Designing a small binder for a halobacterial IIA protein

The target is component IIA of a phosphotransferase system from Halobacteria.

Target sequence: MQTESLELTGETDEAVLTELGAYAYDQGWADKSYADALLAREADYPTGLDIPTMGFGIAIPHADPDHVTEQAVLLGLPPAGESIAFRSMDNPDERVDAEVVVLLLVTDTDGYSSFLSNLAKLFQAEEFAELTKRRDADGLLDLVVERCVDFDG

Starting binder, 94 residues: NILAEKYKKAIEKLEKMFKEALKMKDKDEPEKAFRKLIKLIREFFREYQEEMKENEDRNDEERKEEKEIFQEFITLMLKINFKINDIIYKIKKQ

This is the structural model for those sequences.
Amino acid sequence: MQTESLELTGETDEAVLTELGAYAYDQGWADKSYADALLAREADYPTGLDIPTMGFGIAIPHADPDHVTEQAVLLGLPPAGESIAFRSMDNPDERVDAEVVVLLLVTDTDGYSSFLSNLAKLFQAEEFAELTKRRDADGLLDLVVERCVDFDG
Amino acid sequence: NILAEKYKKAIEKLEKMFKEALKMKDKDEPEKAFRKLIKLIREFFREYQEEMKENEDRNDEERKEEKEIFQEFITLMLKINFKINDIIYKIKKQ
Repeated sequence: MQTESLELTGETDEAVLTELGAYAYDQGWADKSYADALLAREADYPTGLDIPTMGFGIAIPHADPDHVTEQAVLLGLPPAGESIAFRSMDNPDERVDAEVVVLLLVTDTDGYSSFLSNLAKLFQAEEFAELTKRRDADGLLDLVVERCVDFDG
Repeated sequence: NILAEKYKKAIEKLEKMFKEALKMKDKDEPEKAFRKLIKLIREFFREYQEEMKENEDRNDEERKEEKEIFQEFITLMLKINFKINDIIYKIKKQ
């Protein structure tokens, strides 16, 4: 599984998804229509999630695996003190201020149950919140690898 | 803790519904079942958050238990959100 971060320059959820999708394409992880697939998927079932115990929000965009050739986690980080408004997954009429955008590039429809469980745990970890607030990209990537990468031996 | 037991039971019920929806055939309208499940999870998650705000005076063990309950809601919401798009797209592609 590839893990990288990207400093976000977009100011809206649509701009950020386009930016992240274009980066994934440039890396050879996804096809050229992936950004449009992300936009469509987010519009249908948004991924903004408020983490009340940590006092910040995240977004977890993903799209149809048919567009993906390499499984990856791409962390999009807005500048410190800034956030990107995503629609809430539990109330799509509301917005969540995402301080990190976790792009999930998946290659199949199953087999990520353990990864998602560990990711949910990580989102509530004090270390994750501290690194996110500092925009410590390398620290965040290390945590994702350490806590969430699951290999079938 | 009465709050924790209430939501542990709600989570167990929602997990059972999710597993049952995953096994449904096209004739059983799985998309409709998943949309109903998302609505129920949303309702329980919001209710839990409101009750947490109202019930802030708790001991350390109660707070730990509630963090675990919230963890299970987040996990279930992520799994549902991750799966629903795939299921809907497979139905639409047919």

The target's site has a nonpolar floor, including L49, I60, V106, L116 and A120, beside H62. Around it lie Y45 and the charged R41, D64, D90 and K121. The binder meets it with its second and third helices.

Every structure and effect here comes from a computer's assessment of the interface, not from measurement. Each variant makes substitutions in the working design, the best binder so far, and is compared with it.

Q: On helix 3, T75 touches target S117, N81 hydrogen-bonds to target R41 and P46, and F82 nestles among target H62, V106, Y112 and L116. By your estimate, do T75->V, N81->E and F82->D strengthen, weaken or preserve binding?

A: They weaken it, by this prediction. D82 hydrogen-bonds to target H62 but leaves the nonpolar pocket, and E81 loses its predecessor's hydrogen bonds. Either loss could be responsible.

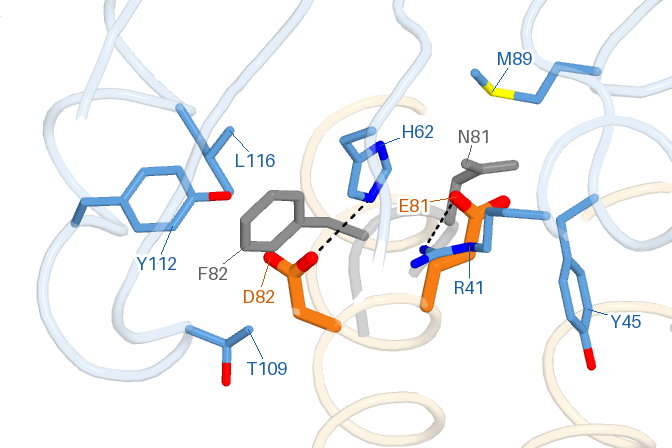
F82->D and N81->E near target R41, H62 and L116, with old side chains gray, new ones orange and target residues blue. Each close-up shows one of several predicted models, with close polar atoms joined by dashes; a bond that most other predictions lack is treated as absent in the text.

Q: K79 hydrogen-bonds to target S113 and S117, F82 fills its pocket, and Y89 touches target D64. If the working design acquires K79->Y, F82->Y and Y89->W, which way does binding move?

A: Downward, the model predicts. Y82 keeps the pocket contacts and W89 hydrogen-bonds to target D64, but Y79 loses the bonds to the serines. That loss, or burying Y82's hydroxyl, may be the cost.

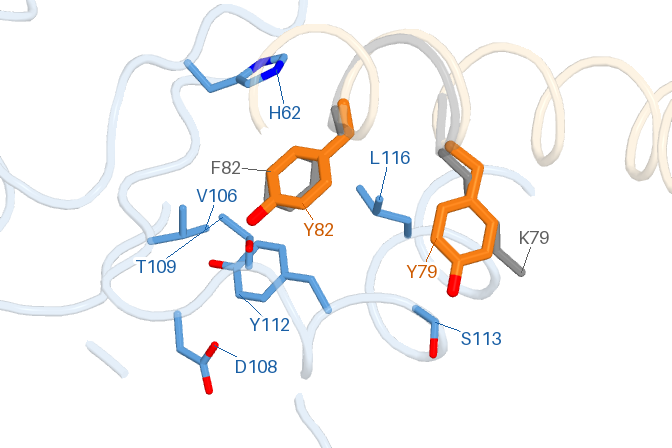
F82->Y and K79->Y beside target H62, Y112, S113 and L116.

Q: I74 rests against target A120 and Q124, while K79 holds the serines. Briefly: I74->T with K79->V, and binding?

A: Predicted binding suffers. T74 only grazes its neighbors, and V79 touches target L116 but cannot hydrogen-bond through its side chain. Both packing and polar contacts probably matter.

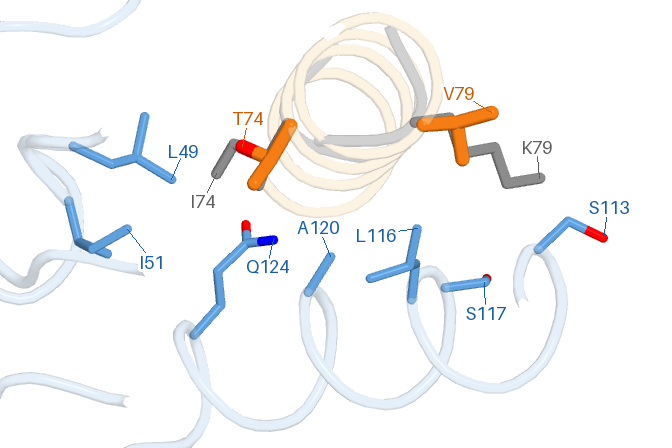
I74->T and K79->V facing target S113, S117, A120 and Q124.

Q: Q71 touches target A120 and K121 and hydrogen-bonds to Q124. Binder N85 hydrogen-bonds to target R41, and K90 has no lasting partner. Your verdict on Q71->E, N85->F and K90->R: tighter, looser or the same?

A: Tighter, as modelled, and all three are carried forward. E71 lies against target K121, F85 covers target R41 and D64, and R90 stays free. Charge attraction at 71 and broader packing at 85 are both plausible contributors.

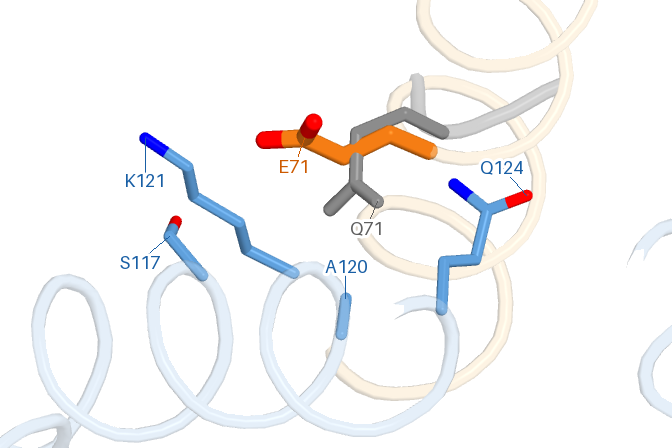
Q71->E near target A120, K121 and Q124.

Q: R46, on helix 2, forms salt bridges with target D90 and E94. On helix 3, F70 touches target P52 and T53, and I84 touches target Y45. Is the R46->S, F70->N, I84->M variant predicted to bind more strongly?

A: No, it is predicted to bind more weakly. M84 still meets target Y45, but S46 and N70 largely lose contact, presumably because they are too short.

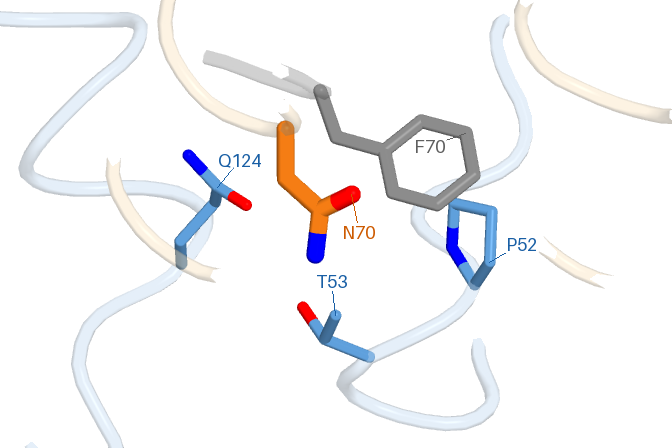
F70->N beside target P52, T53 and Q124.

Q: Q49, on helix 2, touches target P52, and I74 meets target I51, A120 and Q124. Would Q49->K and I74->V help or hurt?

A: They help, by this prediction, and both join the working design. The binder shifts, K49 forms a salt bridge with target D90, and V74 settles against target L49 and A120. The charge pair, the smaller nonpolar side chain, or both may improve the fit.

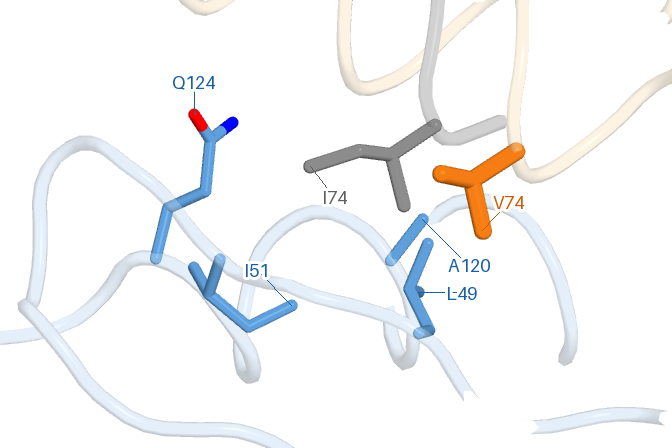
I74->V among target L49, I51, A120 and Q124.

Q: Binder E29 sits in a loop without a regular partner, and F85 covers target R41 and D64. Would you estimate that E29->K and F85->E strengthen, weaken or preserve binding?

A: They roughly preserve it, as computed, and neither is kept. K29 remains free, while E85 sits near the like charge of target D64. The contacts do not explain why this is tolerated.

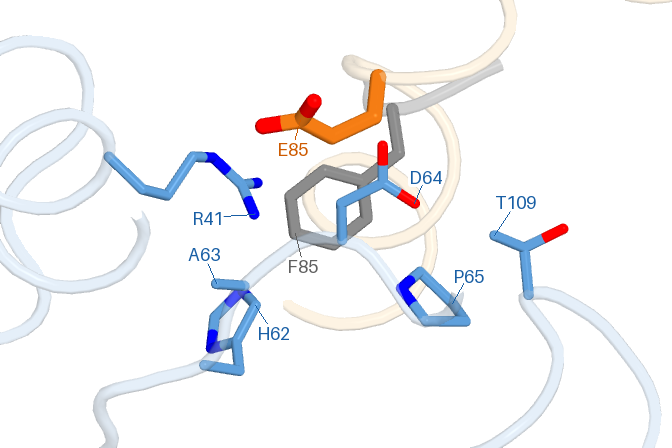
F85->E near target R41 and D64.

Q: F82 occupies its pocket, now reaching target L104 too, and Y89 hydrogen-bonds to target D44. Suppose we make F82->N and Y89->R: where does binding go?

A: Sharply downward, in the prediction. R89 gains salt bridges with target D64 and D66, but N82 touches only target T109. The emptied pocket probably outweighs those charge pairs.

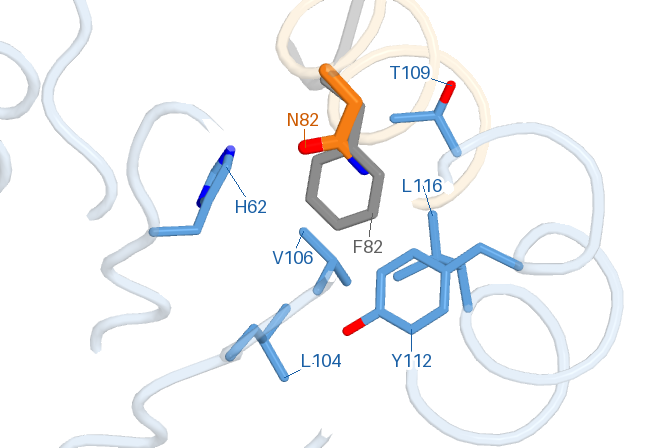
F82->N by target H62, L104, V106, Y112 and L116.

Q: Midway along helix 3, L78 presses on target I60 and L116. Farther on, D86 hydrogen-bonds to target T109. In brief, what do L78->M and D86->Y do to binding?

A: They are predicted to impair it. M78 spreads to target L49, L119, A120 and F123 but leaves L116, and binder Y86 loses the hydrogen bond. Wider contact apparently need not mean better fit.

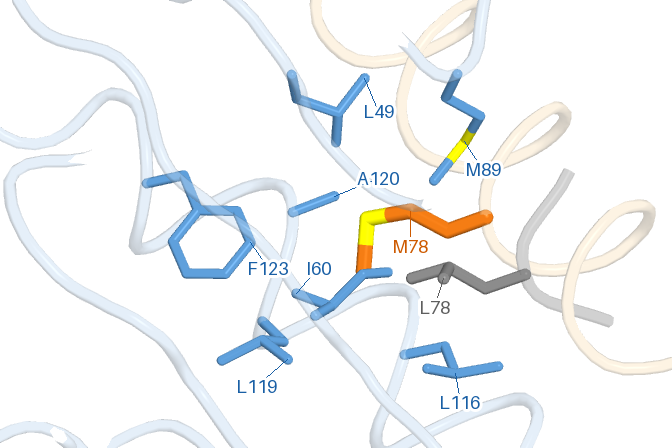
L78->M among target I60, L116, L119 and F123.

Q: F45, on helix 2, touches target L49 and D90. E71 meets target A120 and K121, and V74 meets target L49 and A120. Tighter, looser or the same with F45->A, E71->L and V74->A?

A: Much looser, as modelled. Both alanines largely let go of target L49, and L71 keeps its neighbors but offers target K121 no opposite charge. Lost packing and lost attraction may add up.

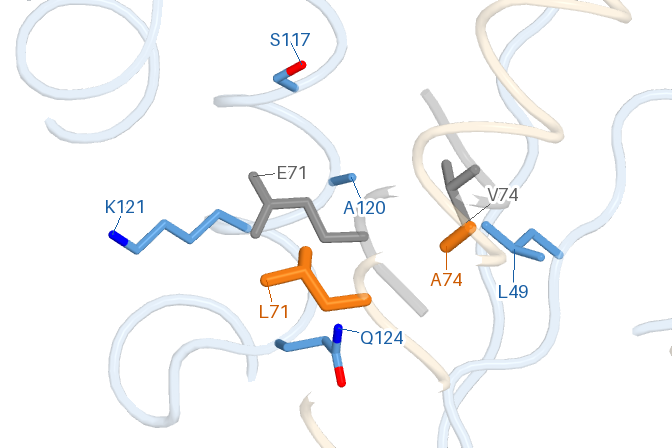
E71->L and V74->A near target L49, A120 and K121.

Q: V74 and L78 sit on the nonpolar floor, and M77 touches target M89 and D90. Is the V74->Y, M77->A, L78->F variant expected to bind more strongly?

A: No, far more weakly, the model says. Y74 hydrogen-bonds to the backbone of target D50, F78 reaches target F123 but leaves L116, and binder A77 scarcely reaches target M89. The rings may crowd the floor while alanine leaves a gap.

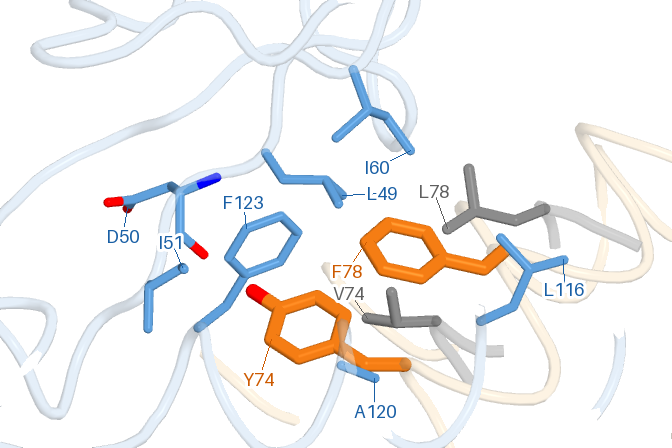
L78->F and V74->Y against target L49, D50, I60 and F123.

Q: F45 lies on target L49 and D90, and L78 on target I60 and L116. Would F45->W and L78->E help or hurt?

A: They hurt predicted binding badly. W45 keeps the same partners, and E78 adds a hydrogen bond to target H62. That bond probably cannot repay stripping water from a charge to bury it among nonpolar residues, though tryptophan's bulk may also matter.

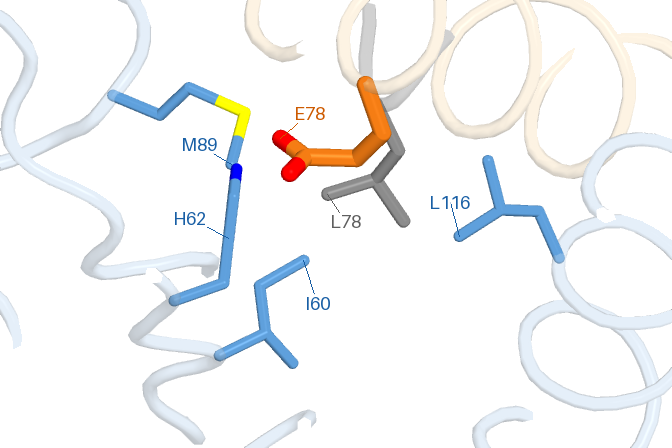
L78->E beside target I60, H62 and L116.

Q: I38, on helix 2, touches target Y45. On helix 3, K67 meets target T53 and Q124, and F82 fills its pocket. What is your estimate for I38->V, K67->R and F82->N: stronger, weaker or unchanged?

A: Much weaker, by this computation. V38 and R67 retain their partners, while N82 hydrogen-bonds to target H62 but abandons the nonpolar contacts. A large loss with different companions again points toward F82->N.

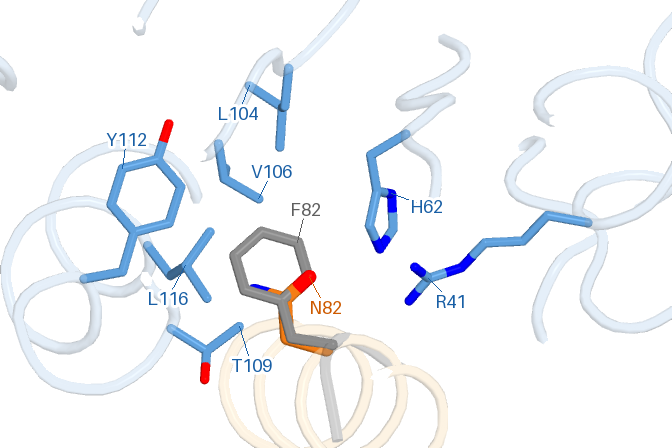
F82->N near target H62, V106, T109 and Y112.

Q: T75 touches target L116 and S117, and F85 covers target R41 and D64. Were the working design to acquire T75->L and F85->K, which way would binding move?

A: Steeply downward, as predicted here. L75 keeps its partners, K85 retains only target D64, and binder D86 loses target T109. Since glutamate is tolerated at 85, losing the ring seems insufficient. Positive charge near target R41, or bulk at 75, may be responsible.

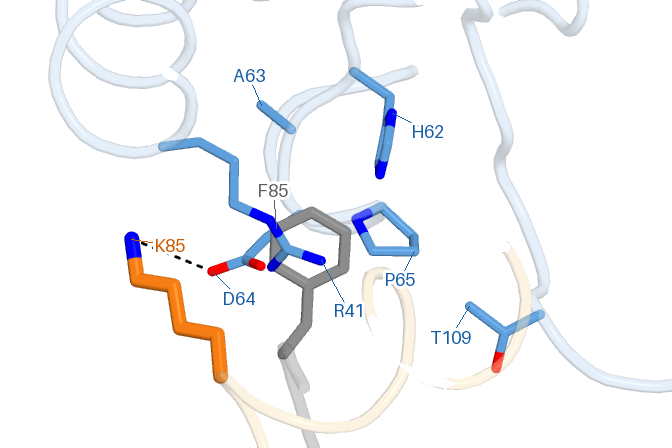
F85->K near target R41, D64 and T109.

Q: R42, on helix 2, hydrogen-bonds to the backbone of target M89 and touches D90 and P92. Binder E71 lies against target A120 and K121. Briefly: R42->I with E71->Y, and binding?

A: Greatly impaired, in the model. I42 keeps only target D90, and Y71 holds its contacts without a charge. Losing the backbone bond or the attraction to target K121 could explain it.

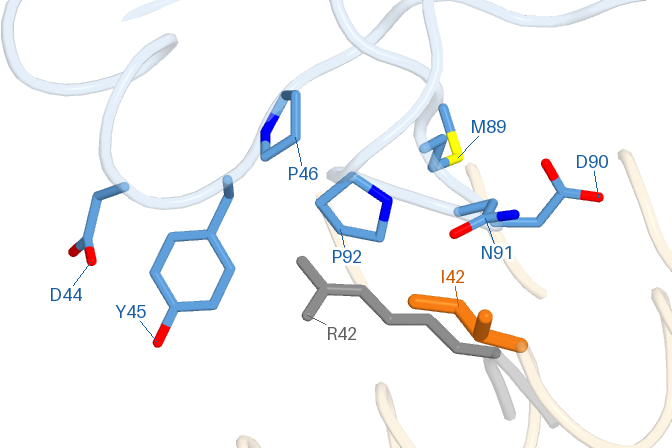
R42->I beside target M89, D90 and P92.

Q: N81 touches target H62 and hydrogen-bonds through its backbone to target R41, while I84 rests on target R41 and Y45. Your verdict on N81->D and I84->H: tighter, looser or the same?

A: Tighter, by prediction, and both are kept. D81 forms a salt bridge with target R41 and hydrogen-bonds to target H62. H84 hydrogen-bonds to target R41 while still touching Y45. This polar network probably helps. The earlier glutamate at 81 makes no such bridge, perhaps because it is longer or comes with the loss of F82.

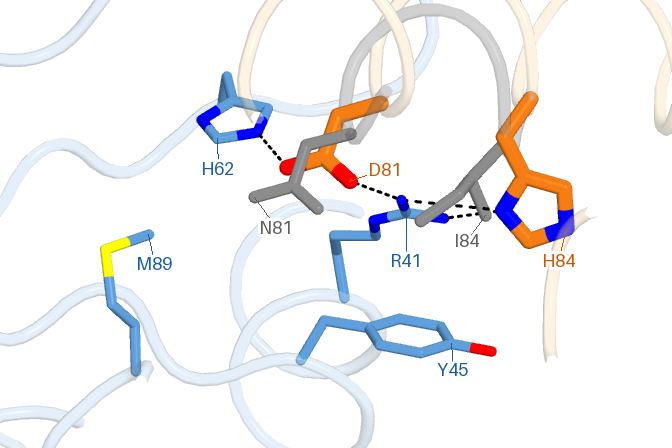
N81->D and I84->H around target R41, Y45 and H62.

This variant is the best overall and is predicted to bind far better than the start. It carries Q49->K, Q71->E, I74->V, N81->D, I84->H, N85->F and K90->R.

Final sequence: NILAEKYKKAIEKLEKMFKEALKMKDKDEPEKAFRKLIKLIREFFREYKEEMKENEDRNDEERKEEKEIFEEFVTLMLKIDFKHFDIIYRIKKQ

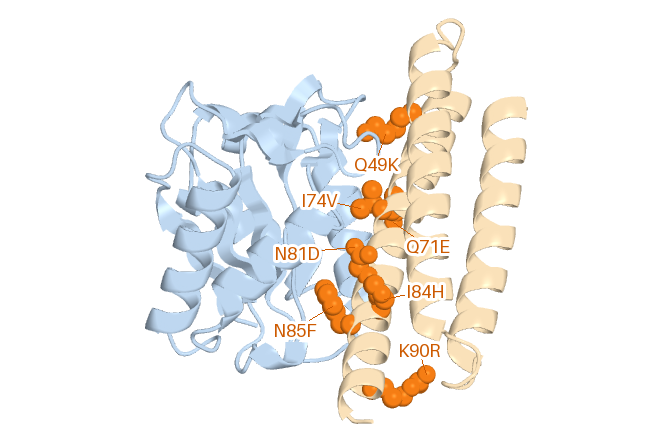
The final complex, with the target pale blue, the binder pale orange and side chains that differ from the start as orange spheres.

Because substitutions come in groups, each position's role is an inference. The predictions favor a closely fitted nonpolar face on binder helix 3: phenylalanine at 82 in the pocket beside target H62, leucine at 78 on target I60 and L116, and valine at 74 on target A120. Binder F45, F70 and M77 extend that packing.

Around this core, they favor complementary polar groups: aspartate at 81 and histidine at 84 for target R41, lysine at 49 and arginine at 46 near target D90, glutamate at 71 near target K121, arginine at 42 for the target's backbone, and lysine at 79 for target S113. Position 85 accepts phenylalanine or glutamate. They disfavor small polar residues at 82, buried charge at 78, rings at 74 and 78 together, shrinking 45 and 74 to alanine, and lysine at 85 combined with leucine at 75. New polar contacts are not expected to make up for a disrupted nonpolar core.